Antibody Fv variants against aldehyde dehydrogenase

Target, aldehyde dehydrogenase (possibly a single domain of it): MAIFILKERATSRSMVVRARCTSCARTVAVENAGAEGTMVWRDPNLSSVELVRETDKPGLILKSD

Starting Fv: VH: QVQLVQSGAEVKKPGSSVKVSCKASGGSFSSYGINWVRQAPGQGLEWMGGISPGYGVINYAQKFQGRVTITADKSTSTAYMELSSLRSEDTAVYYCARTLYDPSMKSPILDVWGQGTTVTVSS VL: QSVLTQPPSASGTPGQRVTISCSGSSSNIGDGIVNWYQQLPGTAPKLLIYDDNERPSGVPDRFSGSKSGTSASLAISGLQSEDEADYYCAASDEDLVEWVFGGGIKLTVL

Computed backbone of the complex, before any changes:
């Protein structure tokens, strides 16, 4: 299991999900979509998905504005 | 029954610009995206970029970043692609294609294509 | 240079089964969904397969798609002369943020 950050490209909307793979992470986001609809989370042109890599260094994972 | 009708063929000189239109009929124009895909003579398909007005997103292929501008006019249901600083290697057929966002599908698809617009760049 | 790799050509005789391949990477085929397009000579591409293996209305069931790992295949059974066309695989790429296509494969029906 890994942690993924999904971000909508046109807004600041984001999700942090636990999943086994990138496509799995998009599935979790789709299952939890709100008023934005599901297609935002299915399409790489509408949203990004990024694996949170494990590291020994402290760092910012996500900032919400 | 969405149909995409493109503007007519163009002959251009190197260094100039071309703007191709893609008029959509049927469906709600703001509910889908429009993509631009070109095909040089005897070559394959090459995605240039796309616009999804309902989602407020425009994406450009890295190869064309800085030379291509994609816009849409919701009032006329028309998308436009402008390619600047034309070179002979930009001679191609330019297609527009609709992105369909159907909740019953696993991903969006390019389901409807325009007839193509031939752009010839010659000196 | 296409992002997805396809052989440049294939051939078969009427009634045969042919398989057309497409190779990509984890950021496109591996993580995503593959579509296939048929382009008859002198015409615009037409969607042939979506969601890896689904057929739009009007596409005969002798066309089938499959995906494994970072590779995809289009199979055409009962080959007919009208199947002579160029075939493209396509996917979205998570890293490039682009639609990516194979280089296309010219299918000749002998």
């Amino acid at each position: 299991m890994a942690i993924f950050i999904l971000k909508e490209r046109a807004t600041s909307r984001s999700m942090v999900v636990r999943a086994r793979c990138t496509s799995c992470a998009r599935t979790v986001a789709v299952e939890n979509a709100g008023a934005e609809g599901t297609m935002v989370w299915r399409d790489p042109n509408l949203s990004s998905v990024e694996l949170v890599r494990e590291t020994d260094k402290p760092g910012l994972i996500l900032k919400s504005d | 029954q969405v149909q995409l009708v493109q503007s007519g063929a163009e002959v251009k000189k190197p260094g100039s610009s071309v703007k191709v239109s893609c008029k959509a009929s049927g469906g709600s124009f703001s509910s889908y995206g429009i993509n631009w895909v070109r095909q040089a003579p005897g070559q394959g398909l090459e995605w240039m970029g796309g616009i999804s007005p309902g989602y407020g997103v425009i994406n450009y292929a890295q190869k064309f970043q800085g030379r291509v501008t994609i816009t849409a006019d919701k009032s006329t249901s028309t998308a436009y692609m402008e390619l600047s600083s034309l070179r002979s290697e930009d001679t191609a057929v330019y297609y527009c294609a609709r992105t369909l966002y159907d909740p019953s599908m696993k991903s969006p698809i390019l389901d409807v294509w325009g007839q193509g617009t031939t752009v010839t760049v010659s000196s | 240079q296409s992002v997805l790799t396809q052989p440049p050509s294939a051939s078969g005789t009427p009634g045969q089964r042919v398989t057309i391949s497409c190779s990509g990477s984890s950021s496109n085929i591996g993580d995503g969904i593959v579509n296939w397009y048929q382009q008859l000579p002198g015409t615009a591409p037409k969607l042939l397969i979506y969601d890896d293996n689904e057929r739009p209305s009007g596409v005969p069931d002798r066309f089938s798609g499959s995906k494994s790992g970072t590779s995809a295949s289009l199979a055409i059974s009962g080959l007919q002369s009208e199947d002579e066309a160029d075939y493209y695989c396509a996917a979205s790429d998570e890293d490039l943020v682009e639609w990516v296509f194979g280089g296309g494969i010219k299918l000749t029906v002998l």

The site centres on target residues G37 to L46, a short helix running into a loop, with T22, S23 and R26 on another helix. In the starting design, heavy Y55, V57 and Y101 between them cover the hydrophobic target residues M39, V40 and L46. Heavy N59, heavy P108 and light S92 meet the target loop from D43 to N45, and light E94 forms a salt bridge with target R26.

Antibody residues are marked heavy or light, and numbering is sequential along each chain. All structures and all effects of mutations here are inferred by computation, and none is measured. Each mutant is made from the working design, the best so far, and compared with it.

1. Heavy N59L replaces a CDR-H2 asparagine that rests against target N45 and hydrogen-bonds to its backbone. Per the prediction, the mutation appears to compromise binding, and the starting design stays. The mutant cannot be placed reliably on the target. Leucine is similar in size but has no amide, so losing the polar contact is a plausible cause.

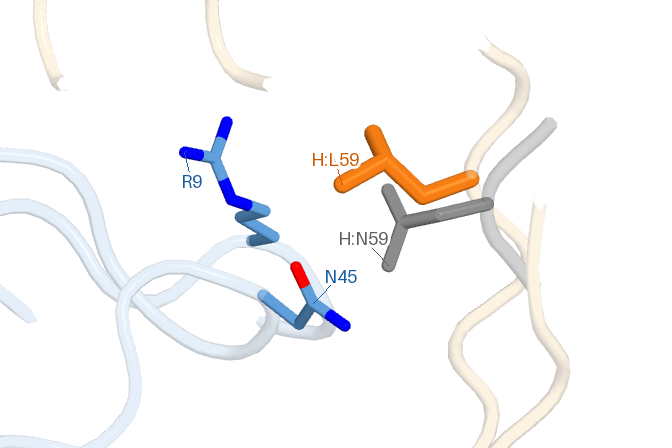
Heavy N59L beside target R9 and N45, with the old side chain in gray, the new one in orange and target residues in blue. Throughout, dashed lines are the polar contacts of just the one model drawn; the text counts only contacts that most of the models share.

2. Heavy S52M changes a CDR-H2 serine that only grazes target L46. In this mutant, predicted binding is far weaker than in the working design, so serine is kept. The modelled complex is too uncertain to show new contacts, but a long methionine may not fit where other heavy-chain residues already cover target L46.

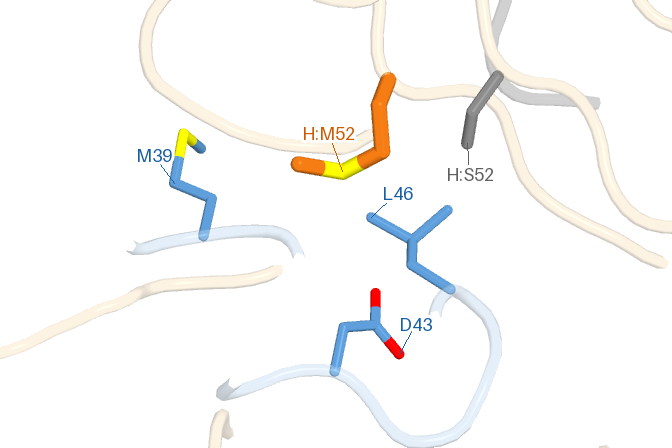
Heavy S52M with target M39, D43 and L46.

3. Light W99Y exchanges a CDR-L3 tryptophan in marginal contact with target N45 for a smaller aromatic residue. The computed change in binding is a decrease, and the mutation is dropped. No dependable binding geometry emerges. So little contact hardly explains the loss, though the indole may support the surrounding loops.

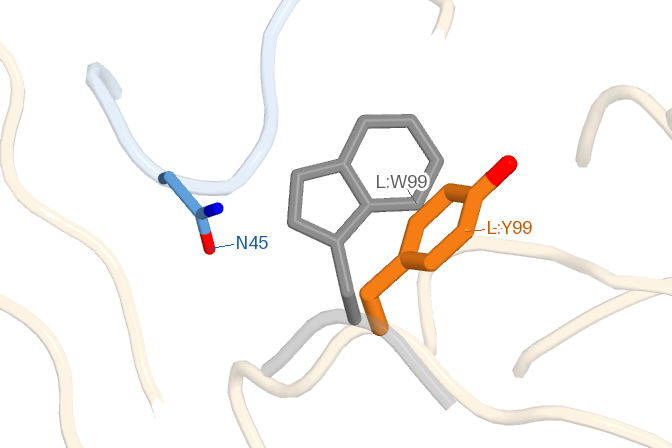
Light W99Y with target N45.

4. Light G32F adds a ring at a CDR-L1 glycine that has no consistent contact with the target. The mutation appears to boost predicted binding and joins the working design. The phenylalanine lies against target R26 and P44. Light D31 also gains contact with target S23, while light E94 loses its contact with target P44. The ring probably fills an empty space, where proline and arginine both offer surfaces that suit an aromatic group.

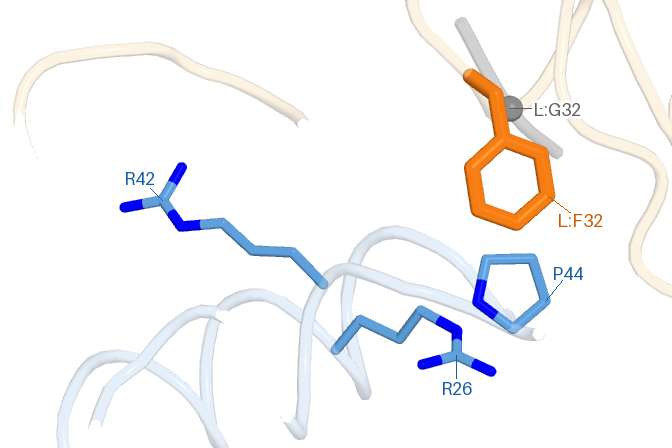
Light G32F with target R26, R42 and P44.

5. Heavy P108S replaces a CDR-H3 proline that sits against target M39 and D43 in the working design. The mutant's modelled hold on the target is much weaker, and proline stays. Its contacts cannot be read with confidence. Serine offers less nonpolar surface and frees the backbone, either of which could unsettle the loop.

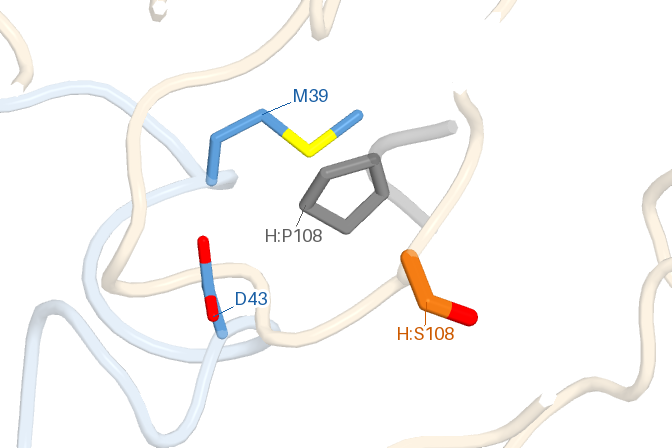
Heavy P108S, overlaid on the earlier design's pose, with target M39 and D43.

6. Heavy Y101P changes the CDR-H3 tyrosine that lies across target M39 and L46. The expected effect on binding is a large decrease, so tyrosine is retained. The prediction settles on no trustworthy complex. Proline probably removes the aromatic cover from these hydrophobic residues, and it may also distort the loop.

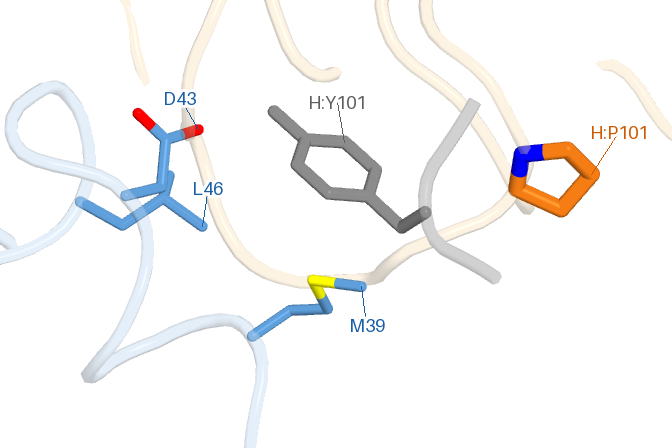
Heavy Y101P, overlaid on the earlier design's pose, with target M39, D43 and L46.

7. Heavy P103E puts glutamate in place of a CDR-H3 proline that just brushes target M39. Per the prediction, binding improves, and the mutation is carried forward alongside light G32F. The glutamate lies against target G37 and T38 and hydrogen-bonds to both the backbone and the side chain of T38. Two hydrogen bonds disappear, from heavy N59 to the backbone of target N45 and from the backbone of heavy K106 to target R42. The new contacts seem to outweigh these losses, perhaps because the start of a helix suits a carboxylate.

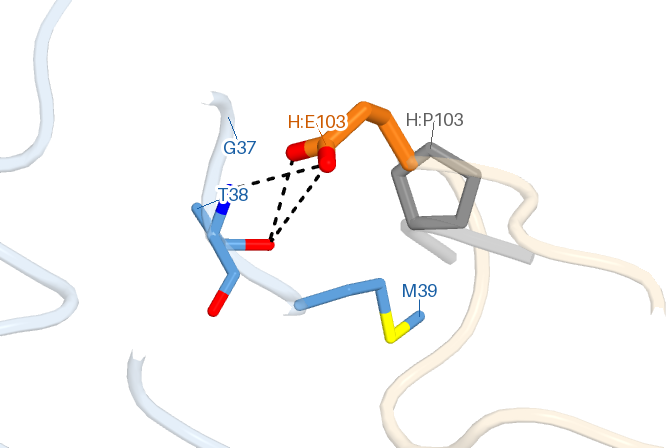
Heavy P103E with target G37, T38 and M39.

8. Light E98S shortens and neutralises a CDR-L3 glutamate that scarcely reaches target N45. This mutant is predicted to bind far more weakly than the working design and is set aside. Its placement is uncertain, and the faint original contact does not account for so large an effect.

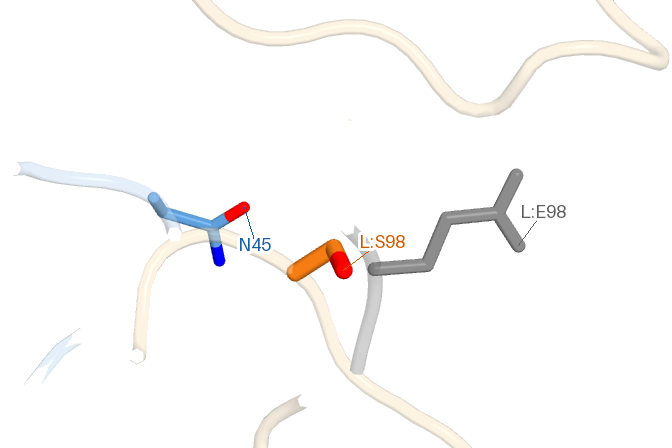
Light E98S, overlaid on the earlier design's pose, with target N45.

9. Heavy P108L substitutes a larger hydrophobic residue for the proline against target M39 and D43. Computed binding falls steeply, and the working design is unchanged. There is no reliable structure to inspect. Since small, polar serine and bulky, nonpolar leucine both fare poorly, the position probably depends on proline's compact shape or backbone constraint.

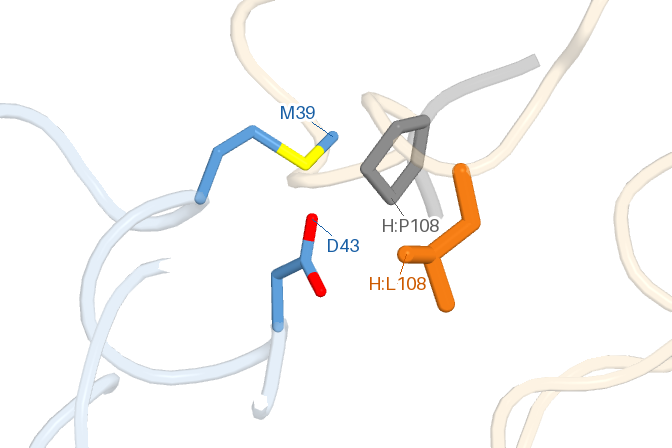
Heavy P108L, overlaid on the earlier design's pose, with target M39 and D43.

10. Light E98D keeps the charge of the glutamate that skims target N45 but removes one methylene. The mutation appears to weaken predicted binding and is not kept. Aspartate still skims target N45, and heavy E103 gains a hydrogen bond to the backbone of target M39, so the contacts do not explain the decline. The milder loss than with serine suggests that both charge and reach matter.

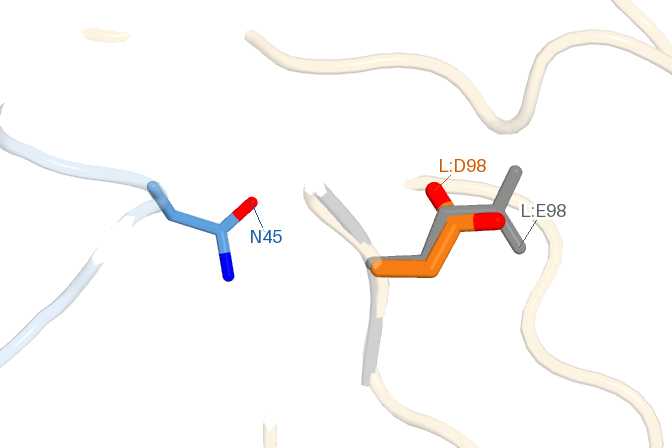
Light E98D with target N45.

11. Light W99Y again replaces the tryptophan at the edge of target N45, now with light G32F and heavy P103E present. The modelled association is far weaker than in the working design, so tryptophan stays. The mutant's position on the target is unresolved. Tyrosine falls short in both backgrounds, which suggests that an aromatic ring alone is not enough.

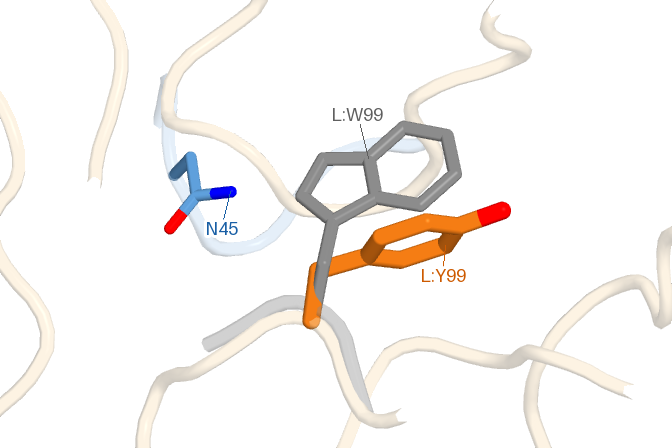
Light W99Y, overlaid on the earlier design's pose, with target N45.

12. Heavy S107T adds a methyl group to a CDR-H3 serine in glancing contact with target M39 and R42. The predicted change in binding is a large decrease, and serine is retained. Threonine still grazes target M39 but no longer reaches R42. That difference seems too small to explain the result, and the branched side chain may instead strain the loop between heavy K106 and P108.

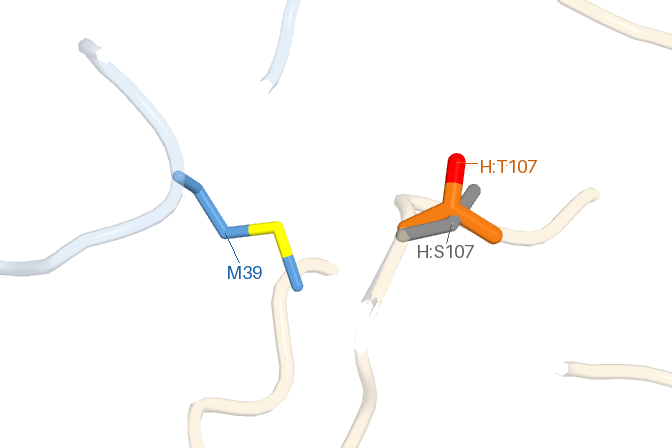
Heavy S107T with target M39.

13. Light W99N puts a small amide in place of the tryptophan that brushes target N45. Per the prediction, this severely compromises binding, and the mutation is discarded. No credible arrangement of the complex results. Taken with the tyrosine mutants, it points to a structural role for the large indole, possibly in bracing CDR-L3.

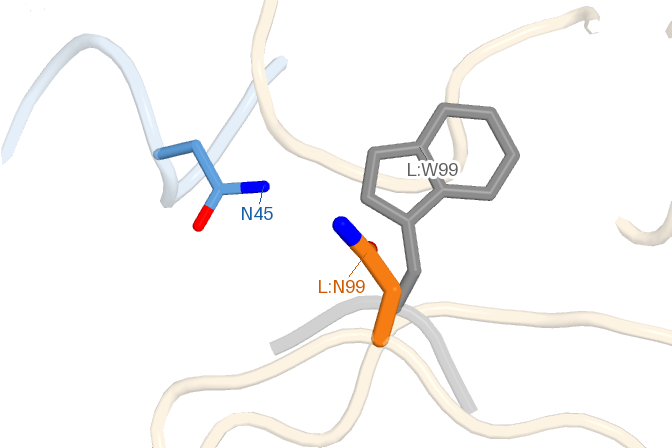
Light W99N, overlaid on the earlier design's pose, with target N45.

14. Heavy E103T replaces the glutamate that contacts target G37 and hydrogen-bonds to target T38. In this mutant, computed binding is much weaker than in the working design, which keeps glutamate. Threonine loses those contacts and only brushes target M39, as proline did. Although it can form hydrogen bonds, it is probably too short to make these, and it lacks the charge.

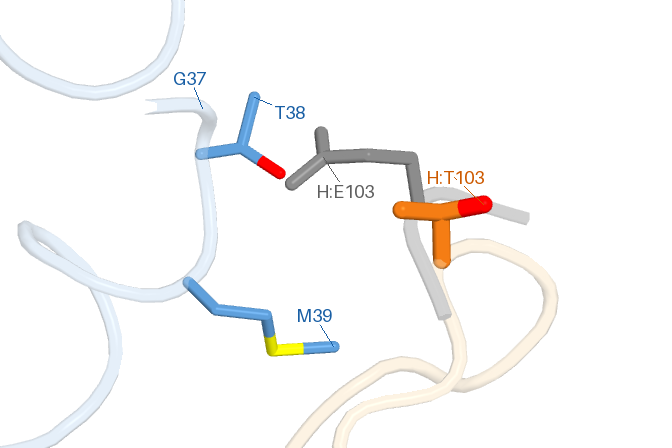
Heavy E103T with target G37, T38 and M39.

15. Light S92L enlarges a CDR-L3 serine that rests on target P44. The expected change in binding is an increase, and the mutation enters the working design. Leucine contacts both D43 and P44 of the target. The backbone hydrogen bond from heavy K106 to target R42 returns, and light V97 gains contact with target N45. The larger nonpolar side chain likely fills space beside the target loop and seats it more snugly.

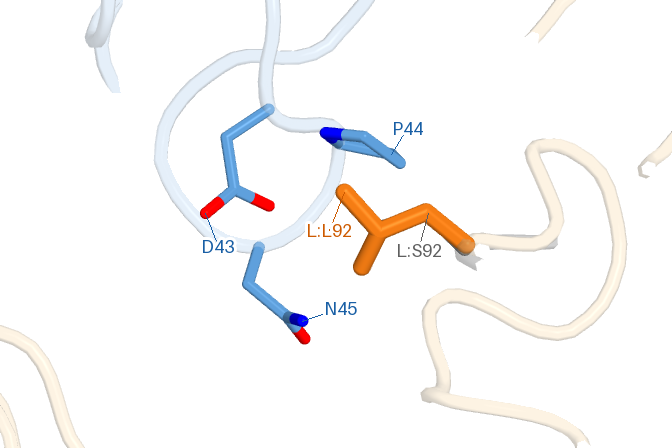
Light S92L with target D43, P44 and N45.

The best design of the series combines heavy P103E with light G32F/S92L. Its predicted binding ranks far above that of the starting design, and its interface is modelled with confidence.

Final Fv: VH: QVQLVQSGAEVKKPGSSVKVSCKASGGSFSSYGINWVRQAPGQGLEWMGGISPGYGVINYAQKFQGRVTITADKSTSTAYMELSSLRSEDTAVYYCARTLYDESMKSPILDVWGQGTTVTVSS VL: QSVLTQPPSASGTPGQRVTISCSGSSSNIGDFIVNWYQQLPGTAPKLLIYDDNERPSGVPDRFSGSKSGTSASLAISGLQSEDEADYYCAALDEDLVEWVFGGGIKLTVL

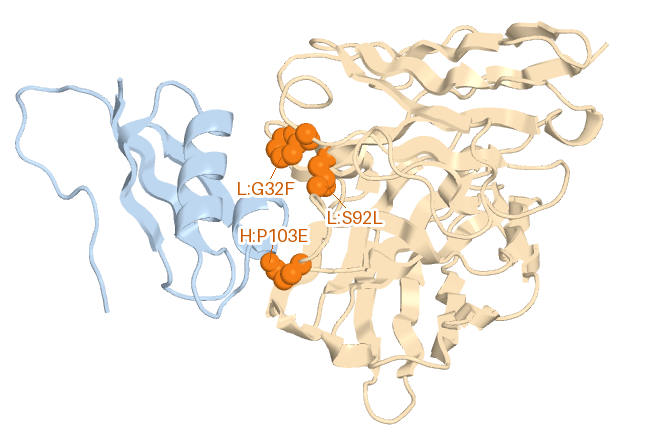
The whole final complex, with the target in pale blue, the binder in pale orange and the side chains that differ from the start as orange spheres.

On the heavy chain, the predictions favor aromatic and aliphatic cover for target M39, V40 and L46, supplied by heavy Y55, V57 and Y101, although only Y101 is tested here. They favor glutamate at heavy 103, long enough to hydrogen-bond to target T38, and proline at heavy 108 against target M39 and D43. Asparagine is preferred to leucine at heavy 59 in the starting design, though its hydrogen bond is absent from the final one.

On the light chain, they favor nonpolar bulk around target P44, with phenylalanine at light 32 also reaching target R26 and leucine at light 92 reaching target D43. In the final model, light E94 keeps its salt bridge to target R26 and light D31 hydrogen-bonds to target S23, but neither is tested by mutation.

The predictions argue against treating a residue as free to change just because it makes little contact. Enlarging heavy S52 or S107, shortening light E98 and shrinking light W99 all reduce modelled binding, even where the substitution looks conservative.